Client: My target is the exodeoxyribonuclease VII small subunit from an Actinomycetes bacterium.

Target sequence: MAKSEHQDPGAMSYAQASAELDEIVAFFEGSEVDVDQLVTRLERATVLVDELEKRLTATKMQVDELAPRLAAVAENADTLIDPETGEILDD

Starting binder: SLEEEEESLSLLLQRLIASIAEKAKKAKGNKDILRYFKAIVKRLLKIIKDLKESSDDSGIFDDAYDDAEDVLDEIEEFLEELDQ

Predicted structure:
Amino acid sequence: MAKSEHQDPGAMSYAQASAELDEIVAFFEGSEVDVDQLVTRLERATVLVDELEKRLTATKMQVDELAPRLAAVAENADTLIDPETGEILDD
Amino acid sequence: SLEEEEESLSLLLQRLIASIAEKAKKAKGNKDILRYFKAIVKRLLKIIKDLKESSDDSGIFDDAYDDAEDVLDEIEEFLEELDQ
């Protein structure tokens, strides 16, 4: 398909939702549009923003909970794991 | 990374809010459009408040929050003038 179908935001990946929001924002920056497109696109944008917020909040809670445990485990080993990226790092 | 995603979303929000502000100024005489923009900005403001509260560094979303507050106030002023 040349363009993605409009999906329920809950079924989209973060990257897909972010990309669609970016497209909507660019559309508003680039032109004056009729009222019907404005309403439809703004409603979609707010739904996408809401979904992105929920995902960022959920991910941040998981990272915040996990980070102290990873640091504690790593003190028993020579290697630490970066809780933000999952990469190995030195203490 | 989470921080890069937060920064990207904050910039998108600021751009969106600026676009709404520009269109609201052009629509100052249209009560129905202004009421719609008010509703949208109020929804965005609630979402941005939640983003600020959940962020370890709430400063990432400060500009978007301030912009949304300013635009909401501006739209409310436009609406009050039309009700006179």
């Amino acid at each position: 398909m040349a363009k993605s179908e409009h999906q329920d935001p809950g079924a989209m990946s973060y990257a897909q939702a972010s990309a669609e929001l970016d497209e909507i924002v660019a559309f508003f920056e680039g032109s004056e549009v009729d009222v019907d497109q404005l309403v439809t696109r703004l409603e979609r944008a707010t739904v996408l923003v809401d979904e992105l917020e929920k995902r960022l909040t959920a991910t941040k809670m998981q990272v915040d909970e996990l980070a102290p445990r990873l640091a504690a485990v790593a003190e028993n080993a020579d290697t630490l794991i970066d809780p933000e990226t999952g990469e190995i790092l030195d203490d | 990374s989470l921080e890069e995603e937060e920064e990207s979303l904050s910039l998108l929000l600021q751009r969106l809010i600026a676009s709404i502000a520009e269109k609201a100024k052009k629509a100052k005489g249209n009560k129905d459009i202004l009421r719609y923009f008010k509703a949208i900005v109020k929804r965005l403001l609630k979402i941005i408040k939640d983003l600020k509260e959940s962020s370890d560094d709430s400063g990432i979303f400060d500009d978007a929050y301030d912009d949304a507050e300013d635009v909401l106030d501006e739209i409310e002023e436009f609406l009050e003038e039309l009700d006179q």

Consultant: The structures and binding effects here may be plausible, but all are computed rather than measured.

Client: The first mutant swaps L to F at position 9 and L to Q at position 12. What happens?

Consultant: Predicted affinity is higher, and this becomes the working design. Both sites are in the binder's first helix. L9 touched only the target's L52, whereas the larger F9 also reaches L21, V49, E53 and L56. Q12 keeps the old leucine's contact with target L21 and adds hydrogen bonds to S18. Filling a hydrophobic patch and pairing its polar edge could both help, but their effects can't be separated.

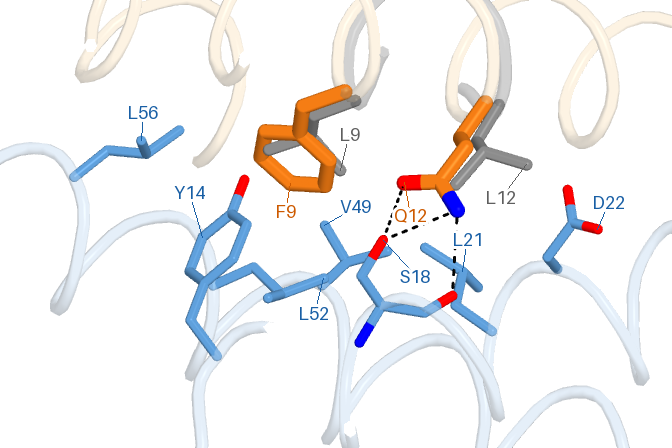
L to F at position 9 and L to Q at position 12 near target S18, L21 and L52, with old side chains gray, new ones orange and target residues blue. Here and below, any dashes link polar atoms that lie close in one sampled model; some don't hold up in repeat predictions, and the text doesn't count them.

Client: What about E to K at position 5 with F to L at position 37?

Consultant: Predicted binding is improved, so both swaps join the working design. K5 lies against target Y14, as the glutamate did, and also reaches L56. Lysine's long chain and positive charge may suit this acidic target. In the second helix, L37 only grazes the target's L38 and L42, where phenylalanine sat firmly, so that contact appears dispensable.

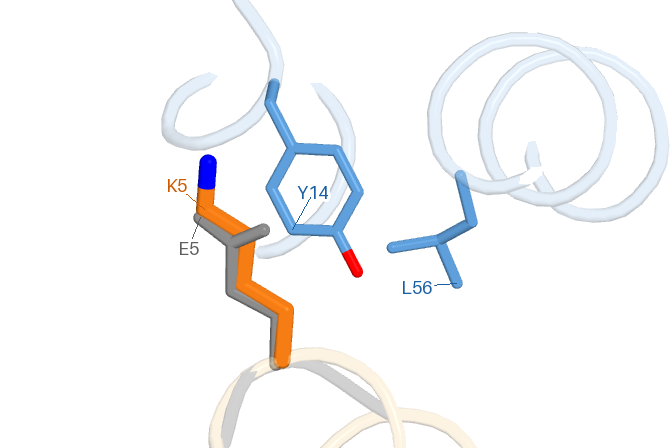
E to K at position 5, beside target Y14 and L56.

Client: And L to E at position 13 with I to E at position 47?

Consultant: That is a large predicted loss. Binder L13 and I47 both covered target V49, and I47 also lay against D50 and E53. The mutant has no reliable pose, but glutamates would put negative charge on a hydrophobic spot with acidic neighbors.

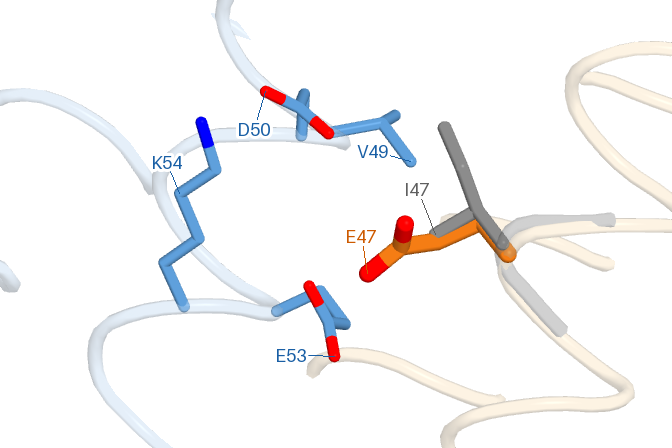
I to E at position 47, overlaid on the earlier pose, near target V49, D50 and E53.

Client: Suppose I swap I to V at position 40 and I to T at position 47?

Consultant: Predicted binding is essentially unchanged, and the working design stays. Position 40 hardly meets the target with either residue. T47 still touches target V49 and E53 and forms a hydrogen bond to D50, which may offset its smaller size.

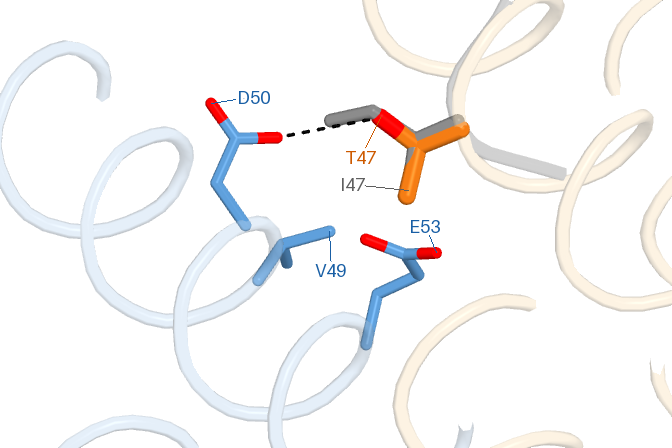
I to T at position 47, with target V49, D50 and E53.

Client: How about R to H at position 15 and K to I at position 23?

Consultant: The modelled interaction gets much weaker, with no dependable pose. Binder R15 formed salt bridges with target D22 and E29, while K23 hydrogen-bonded to the backbone of F28 and S31. Histidine is shorter and mostly uncharged, and isoleucine's side chain can't donate hydrogen bonds, so either could be responsible.

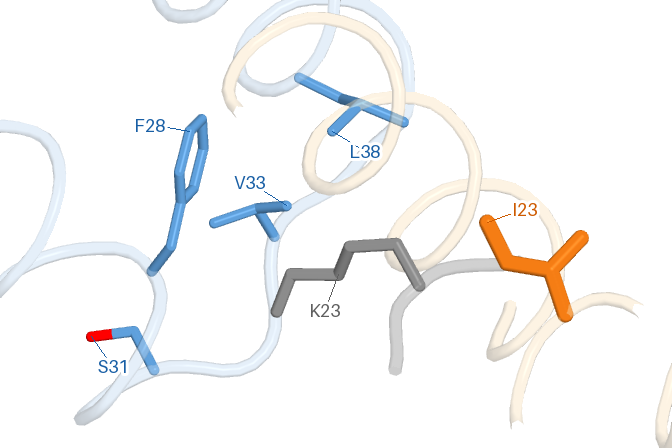
K to I at position 23, overlaid on the earlier pose, near target F28, S31 and L38.

Client: Then S to Y at position 19 with K to R at position 23?

Consultant: Predicted affinity is far lower, and the binder's placement is uncertain. Its S19 and K23 both rested on target F28. Tyrosine may crowd that spot, and arginine, though still positive, may fit the backbone oxygens less well than lysine.

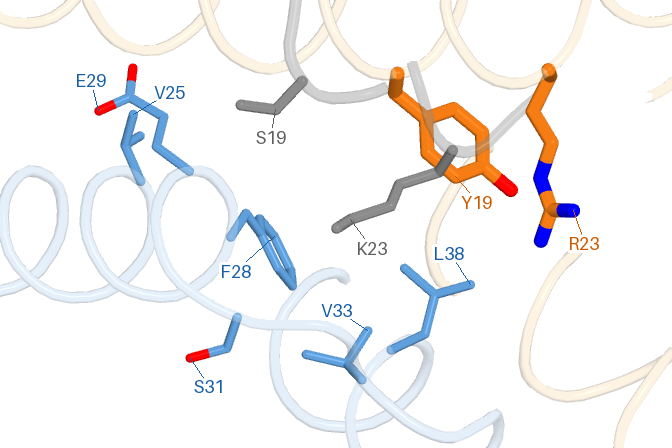
S to Y at position 19 and K to R at position 23, overlaid on the earlier pose, around target F28 and S31.

Client: What do I to M at position 20 and L to H at position 44 do?

Consultant: They leave predicted affinity about level, so neither is kept. M20 takes over isoleucine's contact with target L42. H44 touches V49 as leucine did and adds T46. Both sites seem to accept another side chain that covers the same ground.

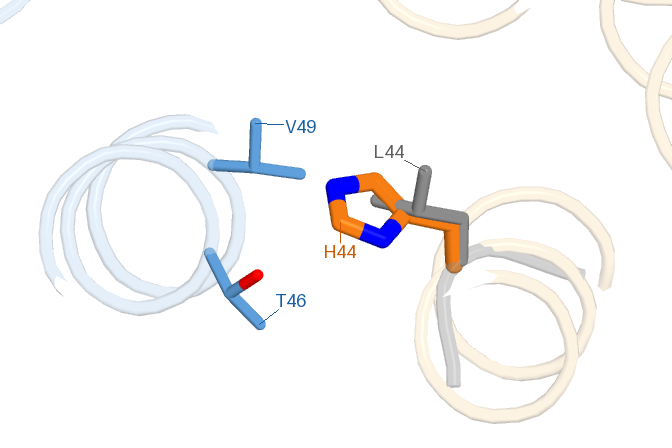
L to H at position 44, beside target T46 and V49.

Client: And R to K at position 15 with I to P at position 20?

Consultant: Predicted binding is sharply reduced. K15 still touches target V25 but lacks arginine's salt bridges, and P20 loses L42. The binder shifts, and its K23 leaves target F28. Proline probably disturbs the first helix, so I can't blame lysine alone.

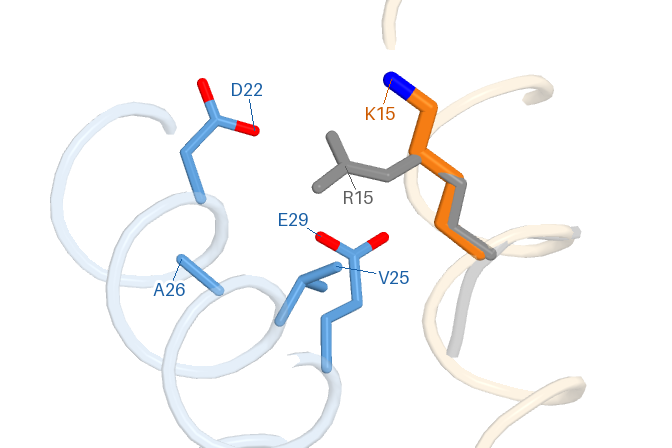
R to K at position 15, near target D22, V25 and E29.

Client: What follows from S to G at position 19 and Y to L at position 36?

Consultant: A large predicted loss. G19 scarcely reaches target F28, which serine touched. L36 keeps contact with target V39 and L42, but lacks the tyrosine hydroxyl that bonded to E43 and the V39 backbone. Binder R15 also loses its bridge to D22. Missing hydrogen bonds and a helix loosened by glycine are both possible causes.

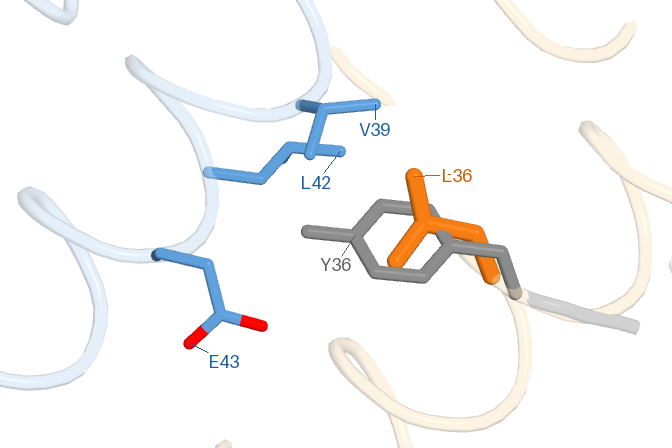
Y to L at position 36, with target V39, L42 and E43.

Client: Say I swap Q to L at position 12 and I to K at position 47?

Consultant: The modelled interaction gets far weaker. L12 touches target L21 and D22 but gives up glutamine's hydrogen bonds to S18 and D22, and binder F9 slips off L21. K47 gains a salt bridge to target D50 while losing contact with E53. The new charge pair doesn't rescue this combination, perhaps because glutamine helped seat the first helix.

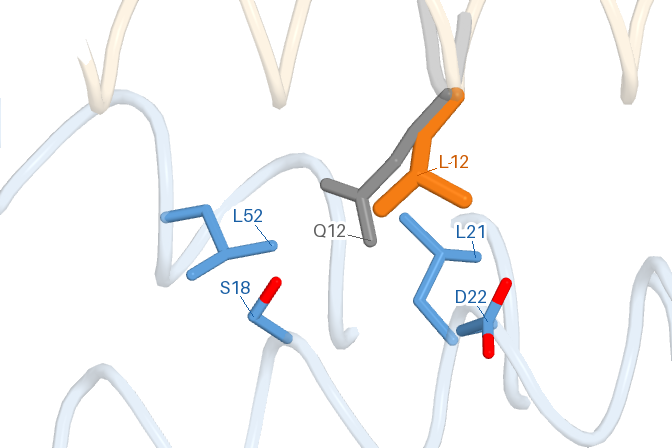
Q to L at position 12, near target S18, L21 and D22.

Client: How does L to F at position 13 fare with R to Y at position 43?

Consultant: Predicted affinity is much lower, and no trustworthy pose emerges. Binder L13 sat on target V49, while R43 only brushed T46. The rings may be too bulky here, though the contacts don't settle it.

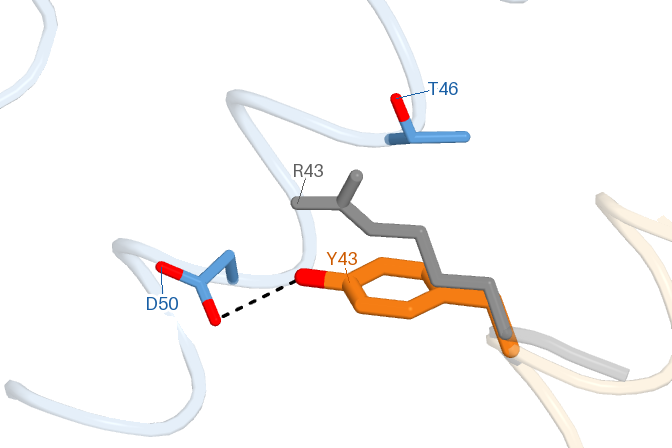
R to Y at position 43, beside target T46 and D50.

Client: And F to K at position 9 with L to K at position 51?

Consultant: Predicted binding is heavily reduced, without a settled pose. Binder F9 nestled among target L21, V49, L52 and L56, where burying a charge should be costly. L51 lay against target E53, and a lysine near that acid isn't enough to save the mutant.

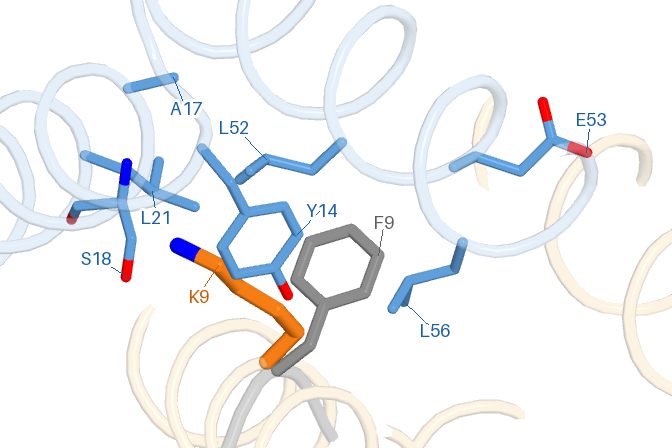
F to K at position 9, overlaid on the earlier pose, near target L21, L52 and L56.

Client: What about I to V at position 40 with S to I at position 54?

Consultant: There is no clear predicted change, so the working design stands. V40 remains marginal. Near the end of the second helix, serine only skimmed the target, while I54 meets its L56 and T57. Extra contact at this edge seems to add little.

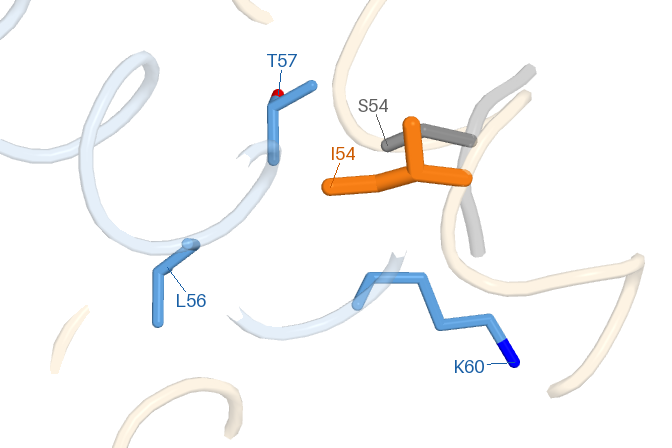
S to I at position 54, with target L56, T57 and K60.

Client: Suppose I pair F to A at position 9 with Q to W at position 12?

Consultant: The modelled interaction gets much weaker, and the pose is unreliable. Alanine would leave the target's hydrophobic patch around L52 largely bare. Tryptophan is unlikely to reproduce glutamine's bonds to S18 and D22, so moving the bulk one helical turn seems a poor trade.

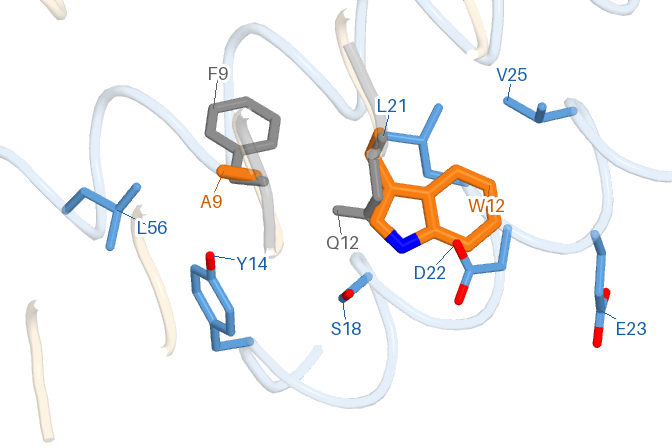
F to A at position 9 and Q to W at position 12, overlaid on the earlier pose, near target S18, L21 and D22.

Client: And Q to F at position 12 with R to L at position 15?

Consultant: Predicted affinity is far lower, with no convincing pose. Binder Q12 and R15 gave target S18, D22 and E29 polar partners. Hydrophobic replacements would probably cover those groups without satisfying them.

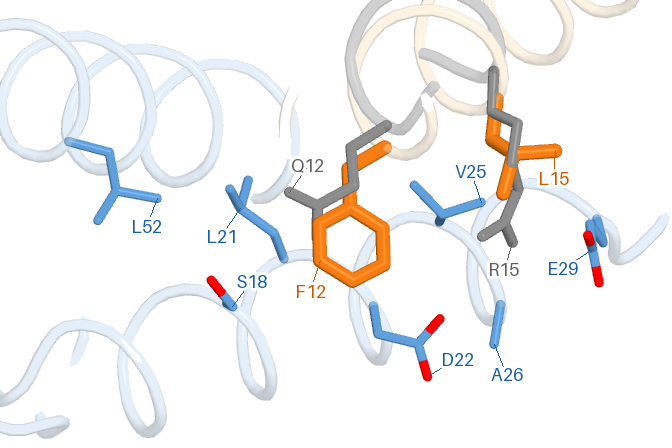
Q to F at position 12 and R to L at position 15, near target S18, D22 and E29.

Client: What comes of R to F at position 43 and I to T at position 47?

Consultant: The predicted loss is large. F43 touches target T46, V49 and D50, far more than arginine did, but T47 loses D50, and binder Y36 loses its hydrogen bond to E43. Since T47 was tolerated earlier, I suspect F43, which may disturb the fit or remove a helpful charge.

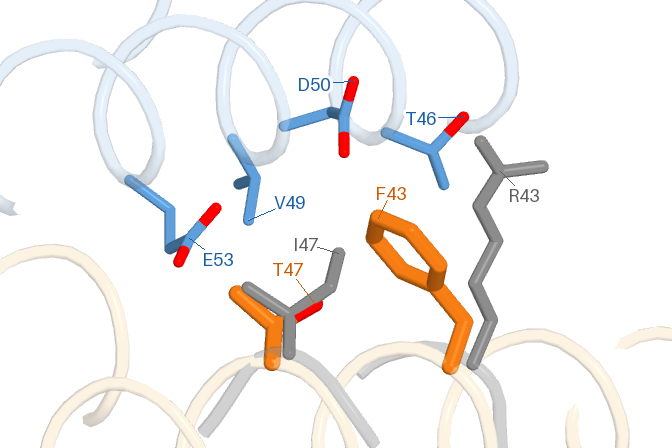
R to F at position 43 and I to T at position 47, by target T46, V49 and D50.

Client: How about K to R at position 5 and E to Q at position 6?

Consultant: Predicted binding is greatly reduced, and the pose is uncertain. Binder K5 touched target Y14 and L56, and E6 touched L56. Those contacts don't explain why such mild swaps cost so much.

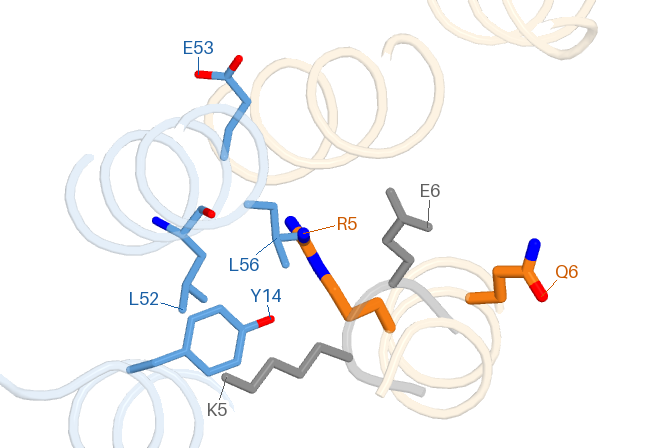
K to R at position 5 and E to Q at position 6, overlaid on the earlier pose, near target Y14 and L56.

Client: Which design is best overall?

Consultant: The second mutant, carrying K5, F9, Q12 and L37. Its predicted affinity is far higher than the starting binder's, and its interface is modelled with confidence.

Final binder: SLEEKEESFSLQLQRLIASIAEKAKKAKGNKDILRYLKAIVKRLLKIIKDLKESSDDSGIFDDAYDDAEDVLDEIEEFLEELDQ

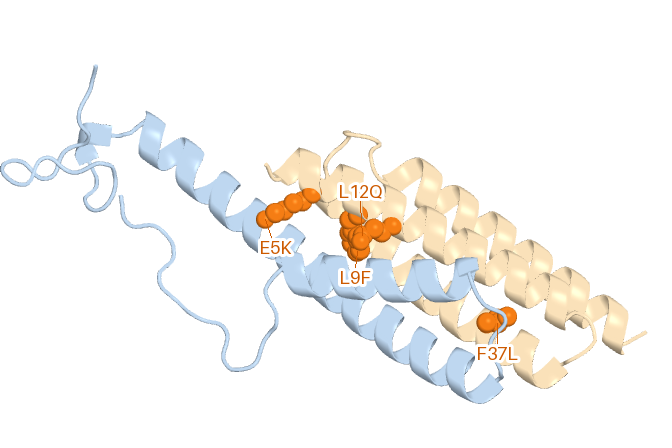
The final complex, with the target pale blue, the binder pale orange and side chains changed from the start as orange spheres.

Client: So what does this target want from a binder?

Consultant: The predictions favor a hydrophobic center with well-placed polar partners around it, though paired swaps leave individual roles inferred. Binder F9 fills the patch of target L21, V49, L52 and L56, supported by L13, L16 and I20 along the first helix, with K5 against Y14. Binder Q12 bonds to target S18 and D22, R15 to D22 and E29, K23 to the F28 and S31 backbone, and Y36 to E43 and the V39 backbone.

Binder positions 40, 44 and 54 look more forgiving, and 20 and 47 accept methionine and threonine respectively. The predictions argue against charge at 9, 13 or 47, a tiny residue at 9, hydrophobic replacements at 12, 15 or 23, rings at 43, and proline or glycine within the first helix.